Scientist: The target is a general stress protein from the Parcubacteria group: MSLFKKTTHLSEILEKSENNTVTIFKYSDDCNTSSKLADDIENKIRERKINPVIYMVTVQTEPVLSKKIEEWFQIKHETPQIIQIQNGKVIYTAHHKEIYVEKFLI

The starting design is an antibody Fv: VH: EVQLVESGGGLVQPGGSLRLSCAASGFTSDGPNVHWVRQAPGKGLEWVASIFASTGSIYYADSVKGRFTISADTSKNTAYLQMNSLRAEDTAVYYCARATGPYSAQSFAYWGQGTLVTVSS VL: DIQMTQSPSSLSASVGDRVTITCRASQSNPFFVAWYQQKPGKAPKLLIYSNDSLQSGVPSRFSGSRSGTDFTLTISSLQPEDFATYYCQQIDPFSESTFGQGTKVEIK

The two are predicted to dock like this:
């Protein structure tokens, strides 16, 4: 079972966040840093035996969703990028070297 | 310190055109995301159009699609609303607005003073 | 499209009263509502965003809440400067927005 969810609809992500802490993970197929972060997240999930809700948004395959996330939250697009929400509200965001997995994986 | 100033309103006959401007100052960094909201005399608020210069996305209300064009000049921190084929029901005070900071939904924290457009014979 | 039905359309109240204004969405899942105050001849002023978040500089007597498709603005103790028209706004994730028709709050 994939640890990362996929969708094309921002409304699905927002709706899921009404009852969960939801993490949006902006990912690029052309970015080694994105690939390394994905590995770190998976390793931490396994190590801590947790089941977080994480949506992976790949710029190459979900470009429209990536734009809508940037417009809705008014957070400049980056990859890798983390945007974590509860009840549709941003509680954590970081990109590139500012990302600390310990801060958003509980 | 944050200011939005509309200009370009006036009296125009049905079928005519006007161009509104929204000049922004006091904002720290982003290219303009600008929203136009209108209010007919004695009536409520109606969203008209939005531009997100950073993504290139533009949105229109159904009531104005095909007649109005929103644009931006990021070098001047100014957005424009070109209004063509004007009708009497387009008579309103036109406000430009901008959303709150980066972690909010599109709620309009900043508004200009409004510019009156009157479409009348 | 989601329609917002705002109630009441007007109300009369005295200084010190608790005032409640409601917007009802026609469909489930309007995720955010914003609330605005507007005085005659002035632009609207944002009070509450994201259902229940207080905008900077807005007095704490204003609060917002959601229950299902019902969204509520409450003024816990009405002040003289609060006599105005109030609008709700449904924020669509696809950048559409829909305002309620407004509630005029008048001196009793």
């Amino acid at each position: 079972m994939s640890l990362f969810k996929k969708t094309t609809h921002l409304s699905e992500i927002l709706e899921k966040s009404e009852n969960n802490t939801v993490t949006i993970f902006k990912y690029s197929d052309d970015c080694n840093t994105s690939s390394k972060l994905a590995d770190d997240i998976e390793n931490k999930i396994r190590e801590r035996k947790i089941n977080p809700v994480i949506y992976m948004v790949t710029v190459q395959t979900e470009p429209v969703l990536s734009k809508k996330i940037e417009e809705w939250f008014q957070i400049k697009h980056e990859t890798p990028q983390i945007i974590q929400i509860q009840n549709g509200k941003v509680i954590y965001t970081a990109h590139h070297k500012e990302i600390y997995v310990e801060k958003f994986l509980i | 310190e944050v200011q939005l100033v509309e200009s370009g309103g006036g009296l125009v006959q049905p079928g005519g055109s006007l161009r509104l401007s929204c000049a922004a100052s006091g904002f720290t960094s982003d290219g303009p995301n600008v929203h136009w909201v209108r209010q007919a005399p004695g009536k409520g608020l109606e969203w008209v159009a939005s531009i997100f210069a950073s993504t290139g996305s533009i949105y229109y209300a159904d009531s104005v699609k095909g007649r109005f064009t929103i644009s931006a000049d990021t070098s001047k921190n100014t957005a424009y609303l070109q209004m063509n084929s004007l009708r009497a029901e387009d008579t309103a005070v036109y406000y430009c607005a901008r959303a709150t900071g980066p972690y909010s939904a599109q709620s309009f924290a900043y508004w200009g003073q409004g510019t009156l457009v009157t479409v009348s014979s | 499209d989601i329609q917002m039905t705002q109630s009441p359309s007007s109300l009369s109240a005295s200084v010190g009263d608790r005032v409640t204004i409601t917007c009802r969405a026609s469909q489930s899942n309007p995720f955010f509502v914003a609330w605005y105050q507007q005085k005659p001849g002035k632009a609207p002023k944002l009070l509450i965003y994201s259902n229940d978040s207080l905008q900077s500089g807005v007095p704490s007597r204003f609060s917002g809440s959601r229950s299902g498709t019902d969204f509520t603005l409450t003024i816990s103790s009405l002040q003289p400067e609060d006599f105005a028209t109030y609008y709700c706004q449904q924020i669509d994730p696809f950048s559409e927005s829909t305002f309620g028709q407004g509630t005029k709050v008048e001196i009793k």

How does it sit?

Colleague: Its heavy chain (HC) meets the target around E71 and Q74. Its light chain (LC) covers target L10, L14 and W72 and pairs charges with E18 and K89. Numbering runs sequentially along each chain. All structures and binding effects here are computed predictions, with no experiments behind them.

Scientist: The first trial is HC P102->F + LC F32->Y. The proline grazes target F73, Q74 and I75, and the phenylalanine rests on W72 and G88. How does binding compare with the start?

Colleague: It is predicted to be comparable, so the starting design stays. HC F102 packs against target I75 and LC Y32 adds L14, but HC Y103 loses T93. The gains and the loss may cancel.

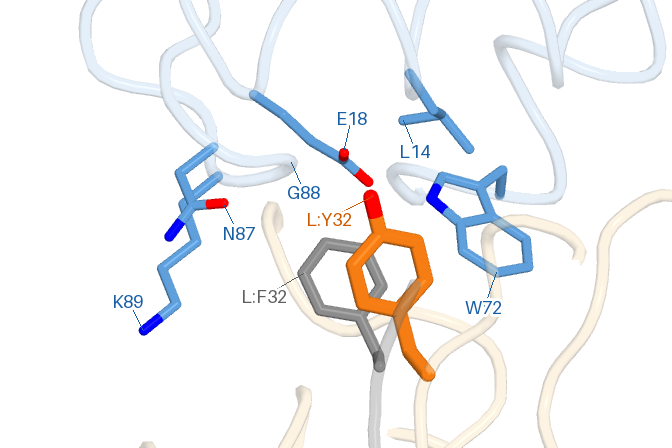
LC F32->Y, with the old side chain gray, the new one orange, and target residues including L14, W72 and G88 blue. Each close-up shows one of several predicted models, with close polar atoms joined by dashes; the text counts only contacts that most of the models share.

Scientist: What is the impact of HC G31->L + P102->E + A105->G? G31 has no steady contact, P102 skims target F73 through I75, and A105 lies against W72.

Colleague: Positive, by prediction, making this the best design so far. HC L31 nestles against target E70, Q74, I75 and K76, while HC E102 and G105 hardly touch anything. HC Y59 gains packing on target K68, and HC T55 loses a backbone hydrogen bond to K67. Leucine plausibly covers surface that glycine leaves bare, though no replacement can be credited individually.

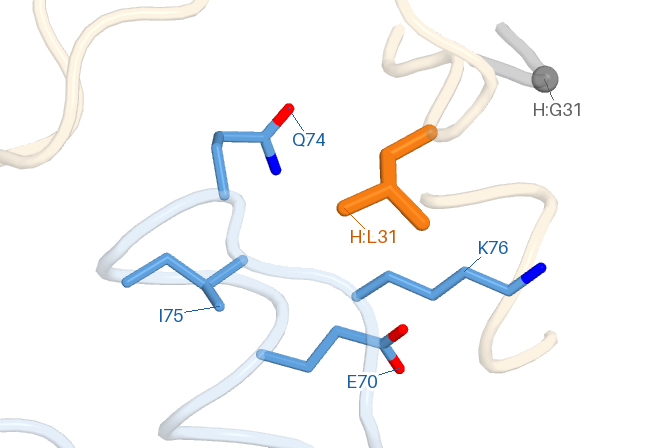
HC G31->L beside target E70, Q74, I75 and K76, with the old binder laid onto the new pose.

Scientist: How does binding shift with HC F52->W + HC Y103->L + LC D52->G? The phenylalanine sits on target E71, the tyrosine on I75, V90 and T93, and the aspartate forms a salt bridge with K89.

Colleague: It is predicted to shift downward, so these are dropped. HC W52 keeps target E71 and reaches Q74, but HC L103 and LC G52 lose steady contact. Target Q74 trades its hydrogen bond with HC N33 for bonds to the HC T100 and G101 backbone. The lost packing and charge pair probably outweigh the additions.

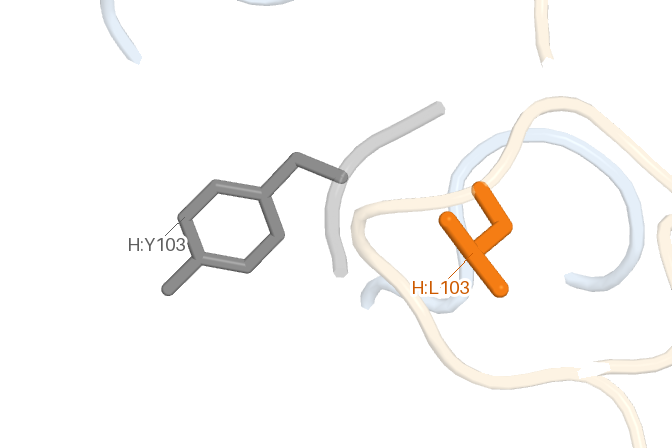
HC Y103->L, with the old binder laid onto the new pose and no target residue close enough to draw.

Scientist: Would HC F52->L alone compromise the hold? That ring rests on target E71.

Colleague: Yes, severely, according to the prediction, and it is not kept. No reliable binding arrangement emerges. A branched leucine perhaps cannot match the flat face a ring offers the glutamate's carbon chain.

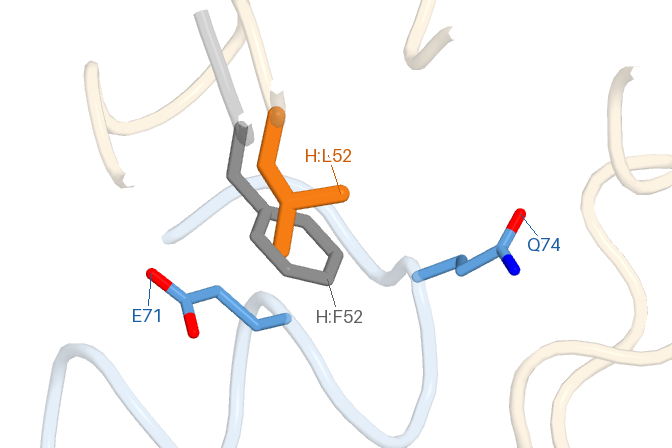
HC F52->L near target E71 and Q74.

Scientist: HC S57 hydrogen-bonds to target E71. Is HC S57->N a gain or a loss?

Colleague: A large predicted loss, so serine stays. The variant has no convincing placement on the target. Asparagine can donate hydrogen bonds too, but its bulkier amide may not fit where the hydroxyl does.

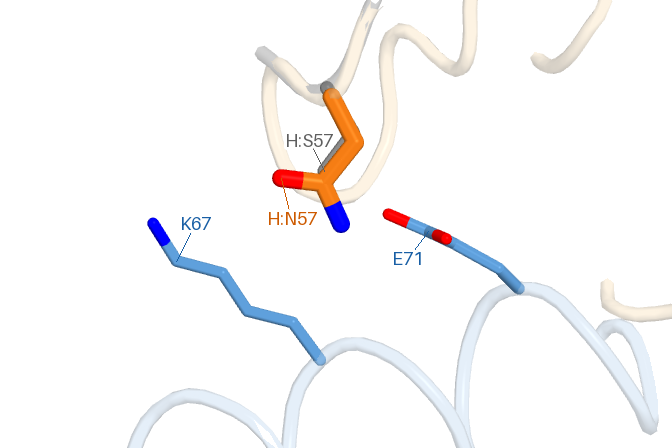
HC S57->N near target K67 and E71, with the variant laid onto the earlier design's pose.

Scientist: Does HC S57->Q, replacing that same partner of target E71, disrupt association?

Colleague: Yes, the modelled association is far weaker, again without a dependable pose, and serine remains. Extra length and flexibility don't help, which suggests this spot needs a short hydrogen-bond donor.

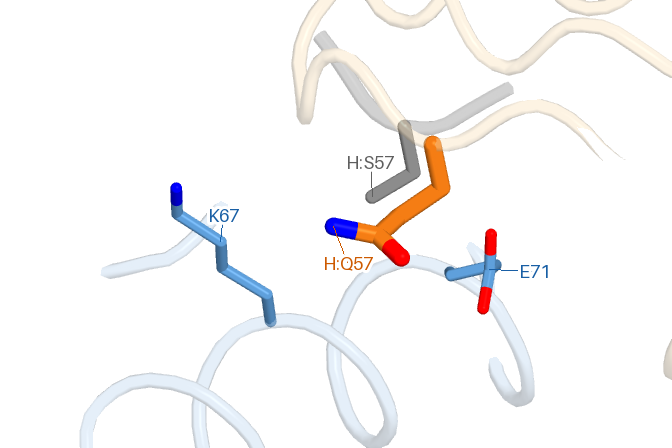
HC S57->Q near target K67 and E71.

Scientist: LC D92 only brushes target W72. Following LC D92->S, how does the binder compare with the best design so far?

Colleague: It is predicted to bind better and takes over that place. The serine still just brushes target W72. LC F94 gains packing on target S11, but HC Y59 lets go of K68 and LC R66 loses its salt bridge with E18. These contacts don't explain the improvement.

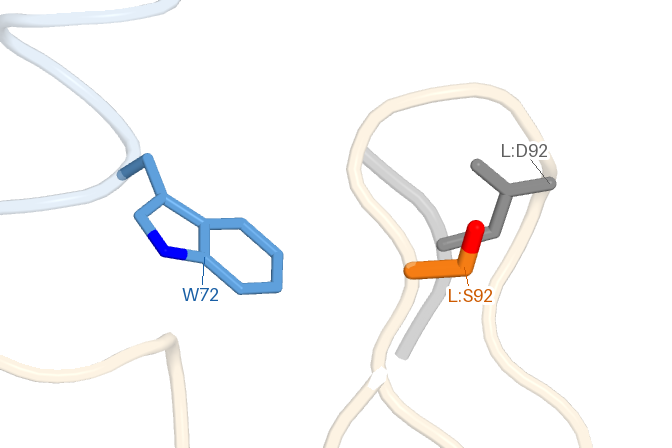
LC D92->S beside target W72.

Scientist: How would you describe the impact of HC F52->Y + LC F32->S + LC S50->G? The rings lie on target E71 and on W72 and G88, respectively, and the serine grazes K89.

Colleague: Negative, the prediction says, and none is retained. HC Y52 still lies on target E71, whereas LC S32 and G50 make no lasting contact. Uncovering the large hydrophobic surface of target W72 is a likely cost, though this trial doesn't isolate it.

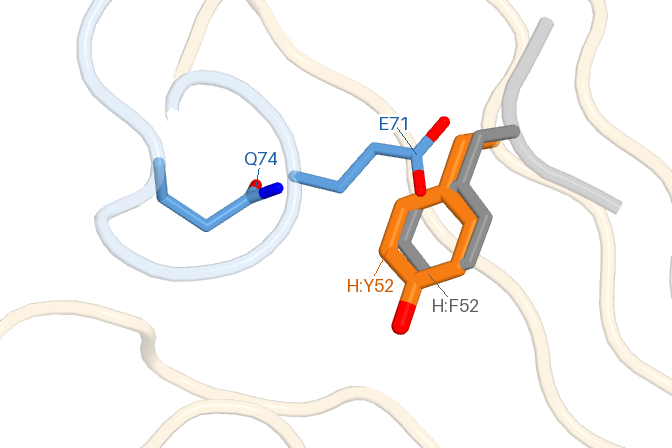
HC F52->Y near target E71 and Q74.

Scientist: LC P93 sits against target L10, S11, L14 and W72. Does binding shift with LC P93->L?

Colleague: The computed binding stays about level, so proline remains. Leucine meets the same residues, while LC F94 slips off target S11. This largely greasy patch seems content with either nonpolar side chain.

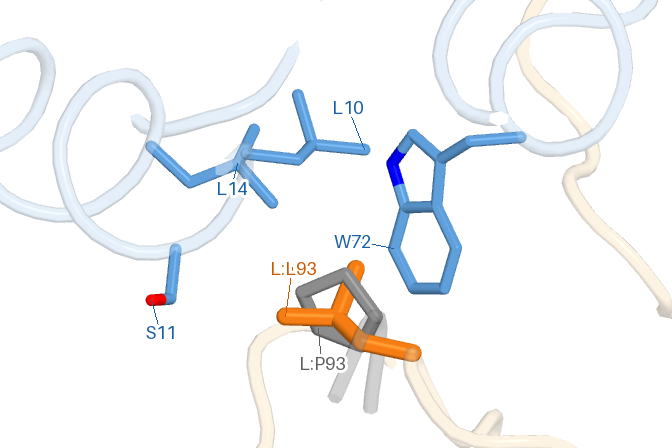
LC P93->L among target L10, S11, L14 and W72.

Scientist: Would HC F52->K + Y103->V compromise the hold? F52 covers target E71, and Y103 covers I75 and V90.

Colleague: Yes, the expected hold is far weaker, and both are discarded. No trustworthy pose forms. Lysine could in principle pair with target E71, but two aromatic surfaces vanish together. The result fits a need for a ring at HC 52, without separating the two replacements.

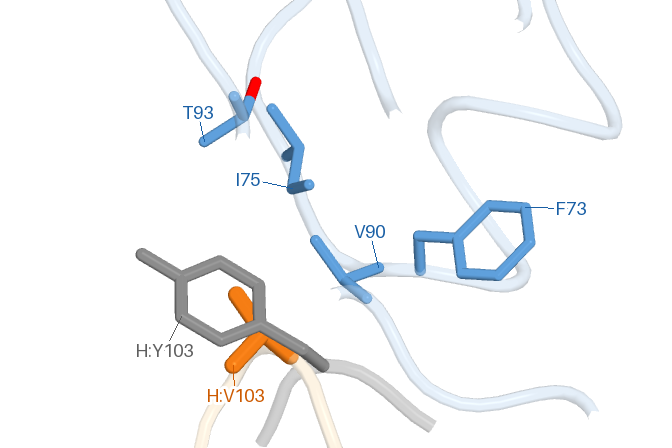
HC Y103->V near target F73, I75, V90 and T93.

Scientist: HC A99 has no steady contact with the target. Is HC A99->L a gain or a loss?

Colleague: A predicted gain, and it joins the best design so far. Leucine reaches target Q74, although HC T55 stops packing on E70. The longer side chain probably fills space that alanine leaves open.

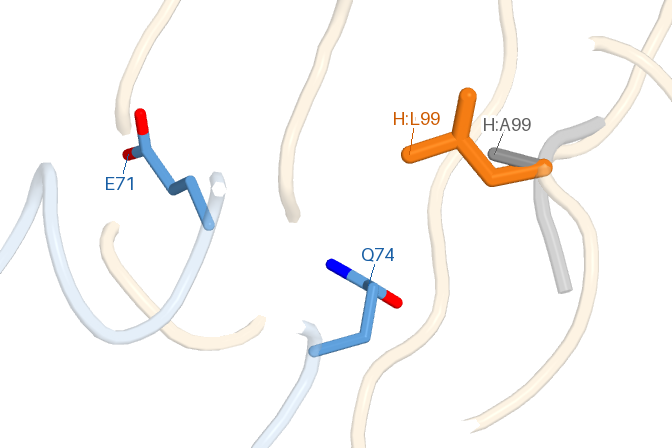
HC A99->L near target E71 and Q74.

Scientist: Does LC N29->V + F94->E disrupt association? N29 barely reaches target E15, and F94 leans on S11.

Colleague: No, association is predicted to strengthen, and both are carried forward. LC V29 has no stable contact. LC E94 packs against target S11 and hydrogen-bonds to its side chain and to the backbone of L10 and S11. Those residues begin a helix, where exposed backbone NH groups suit a carboxylate. That may explain the gain, though the pair comes together. LC F31 also picks up target N87 and G88, and HC T55 regains E70.

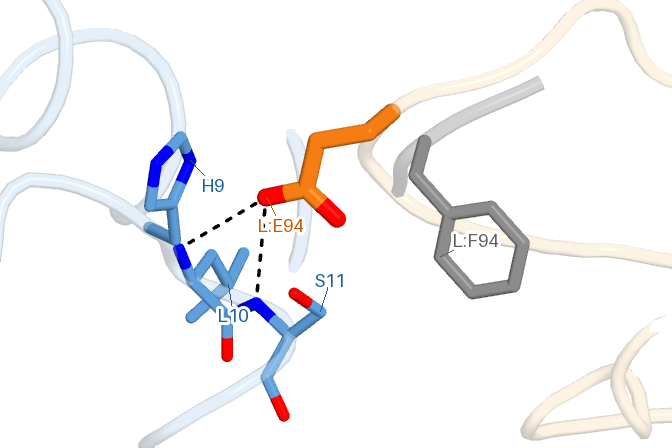
LC F94->E beside target H9, L10 and S11.

Scientist: LC S50 lightly touches target K89. How does LC S50->P compare with the best design so far?

Colleague: It is predicted to bind worse and is set aside. Proline touches just as lightly, but LC D52 loses its salt bridge with target K89, and LC F31 leaves N87 and G88. Proline's constrained backbone may reshape the loop and unsettle its neighbors.

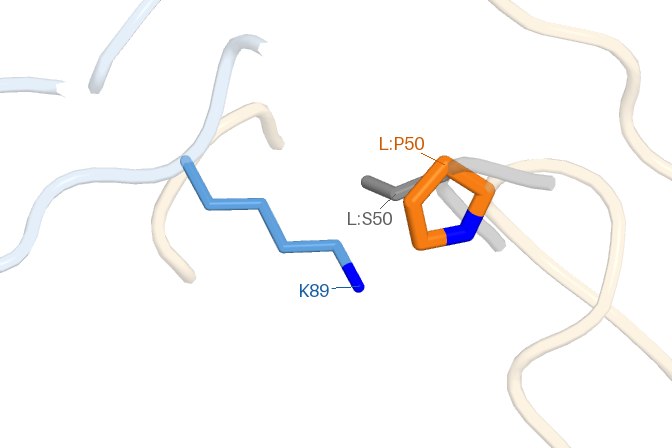
LC S50->P beside target K89.

Scientist: What is the impact of LC S53->E + E96->P? S53 hydrogen-bonds to target K89, and E96 has no steady contact.

Colleague: Negligible, by prediction, so neither is adopted. LC E53 packs on target K89 and forms a salt bridge with it, LC P96 stays clear, and HC Q106 loses its hydrogen bond to the E71 backbone. Another acid may add little to a lysine already paired with LC D52, or the changes may offset.

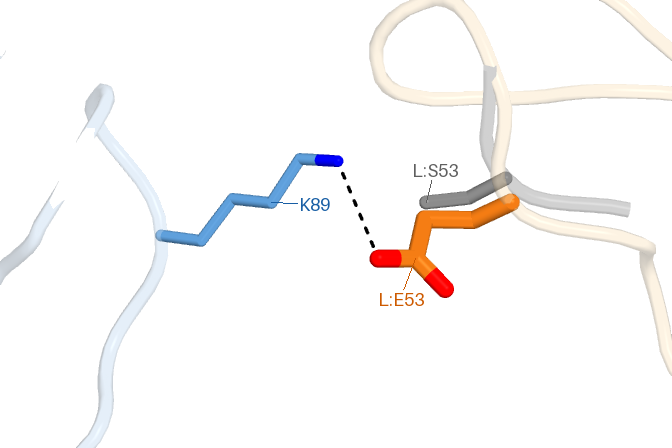
LC S53->E beside target K89.

Scientist: How does binding shift with HC A53->S + HC Q106->G + LC I91->L? The alanine has no regular contact, the glutamine bonds to the target E71 backbone, and both it and the isoleucine press on W72.

Colleague: There is no real predicted shift, and the best design so far stands. HC S53 remains out of contact, HC G106 and LC L91 only skim target W72, and HC L31 loses E70, Q74 and I75. The contacts don't explain why so much loss is tolerated.

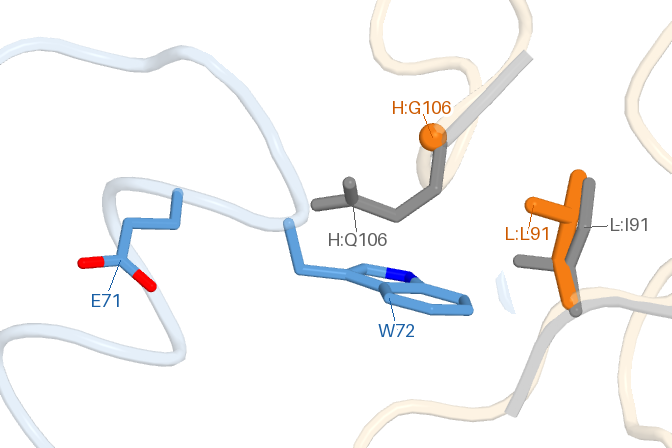
HC Q106->G + LC I91->L near target E71 and W72.

Scientist: Would HC L31->F + N33->Y + Y103->E compromise the hold? L31 lies against target E70, Q74, I75 and K76, and N33 hydrogen-bonds to Q74. Y103 covers I75, V90 and T93 and bonds backbone to backbone with F73.

Colleague: Yes, the modelled hold weakens, so they are left out. HC F31 keeps only target K76, and HC Y33 and E103 make glancing contacts, though the HC G105 backbone gains a bond to target Q74. The rings may fit poorly, and a carboxylate is probably a poor match for the nonpolar I75 and V90. The blame can't be divided.

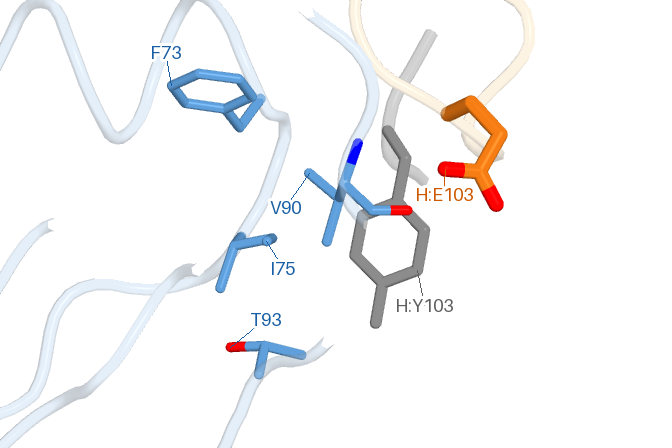
HC Y103->E near target F73, I75, V90 and T93.

Scientist: Is LC I91->L by itself a gain or a loss? The isoleucine rests against target W72.

Colleague: A wash in the prediction, so isoleucine stays. Leucine barely reaches the tryptophan, suggesting that this contact is dispensable while other residues cover that ring.

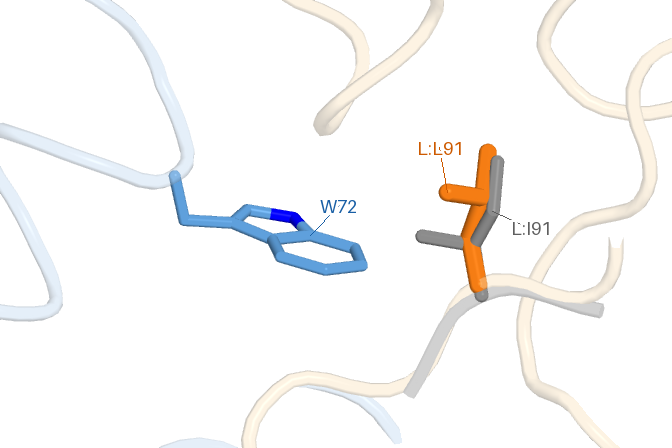
LC I91->L beside target W72.

Scientist: HC P32 makes no steady contact with the target. Does HC P32->Y disrupt association?

Colleague: No, predicted association is essentially unaffected, and proline is kept. Tyrosine finds no partner on the target either, so its extra bulk presumably goes unused.

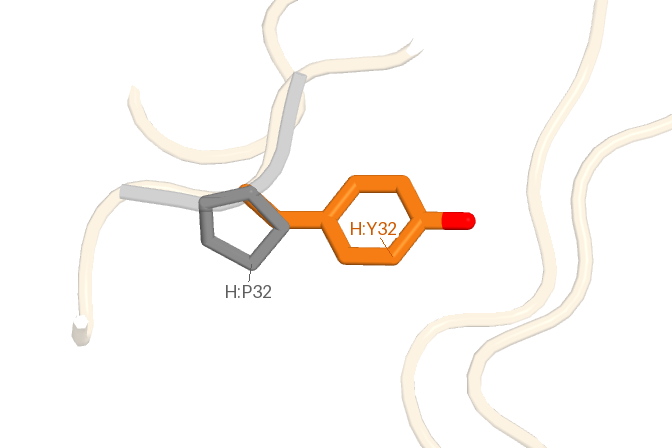
HC P32->Y, with no target residue close enough to draw.

Scientist: Which design comes out best overall?

Colleague: The one carrying HC G31->L + A99->L + P102->E + A105->G and LC N29->V + D92->S + F94->E. It is predicted to bind far better than the start, with a confidently modelled interface: VH: EVQLVESGGGLVQPGGSLRLSCAASGFTSDLPNVHWVRQAPGKGLEWVASIFASTGSIYYADSVKGRFTISADTSKNTAYLQMNSLRAEDTAVYYCARLTGEYSGQSFAYWGQGTLVTVSS VL: DIQMTQSPSSLSASVGDRVTITCRASQSVPFFVAWYQQKPGKAPKLLIYSNDSLQSGVPSRFSGSRSGTDFTLTISSLQPEDFATYYCQQISPESESTFGQGTKVEIK

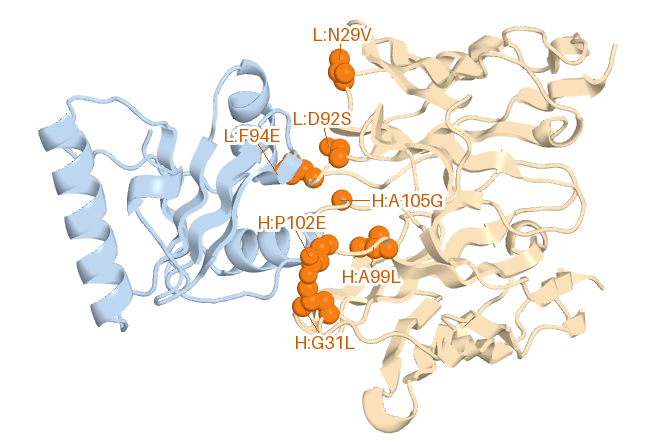
The whole final complex, with the target pale blue, the binder pale orange, and side chains that differ from the start as orange spheres.

Scientist: What does this target want from a binder?

Colleague: Around target E71, the predictions favor an aromatic ring at HC 52 and a small serine at HC 57, alongside hydrogen bonds from HC T55 and Y59. Near target Q74, they favor leucines at HC 31 and 99, with HC N33 supplying a hydrogen bond and HC Y103 covering target I75, V90 and T93.

On the light chain, they favor a ring at LC 32 over target W72, a nonpolar residue at LC 93 against L10 and L14, and serine over aspartate at LC 92. Glutamate at LC 94 appears to suit the helix start at target L10 and S11, while LC D52 and R66 pair with target K89 and E18.

They argue against nonaromatic residues at HC 52, amides at HC 57 and proline at LC 50. Every combination that removes HC Y103 also lowers predicted binding, though that position is never changed alone.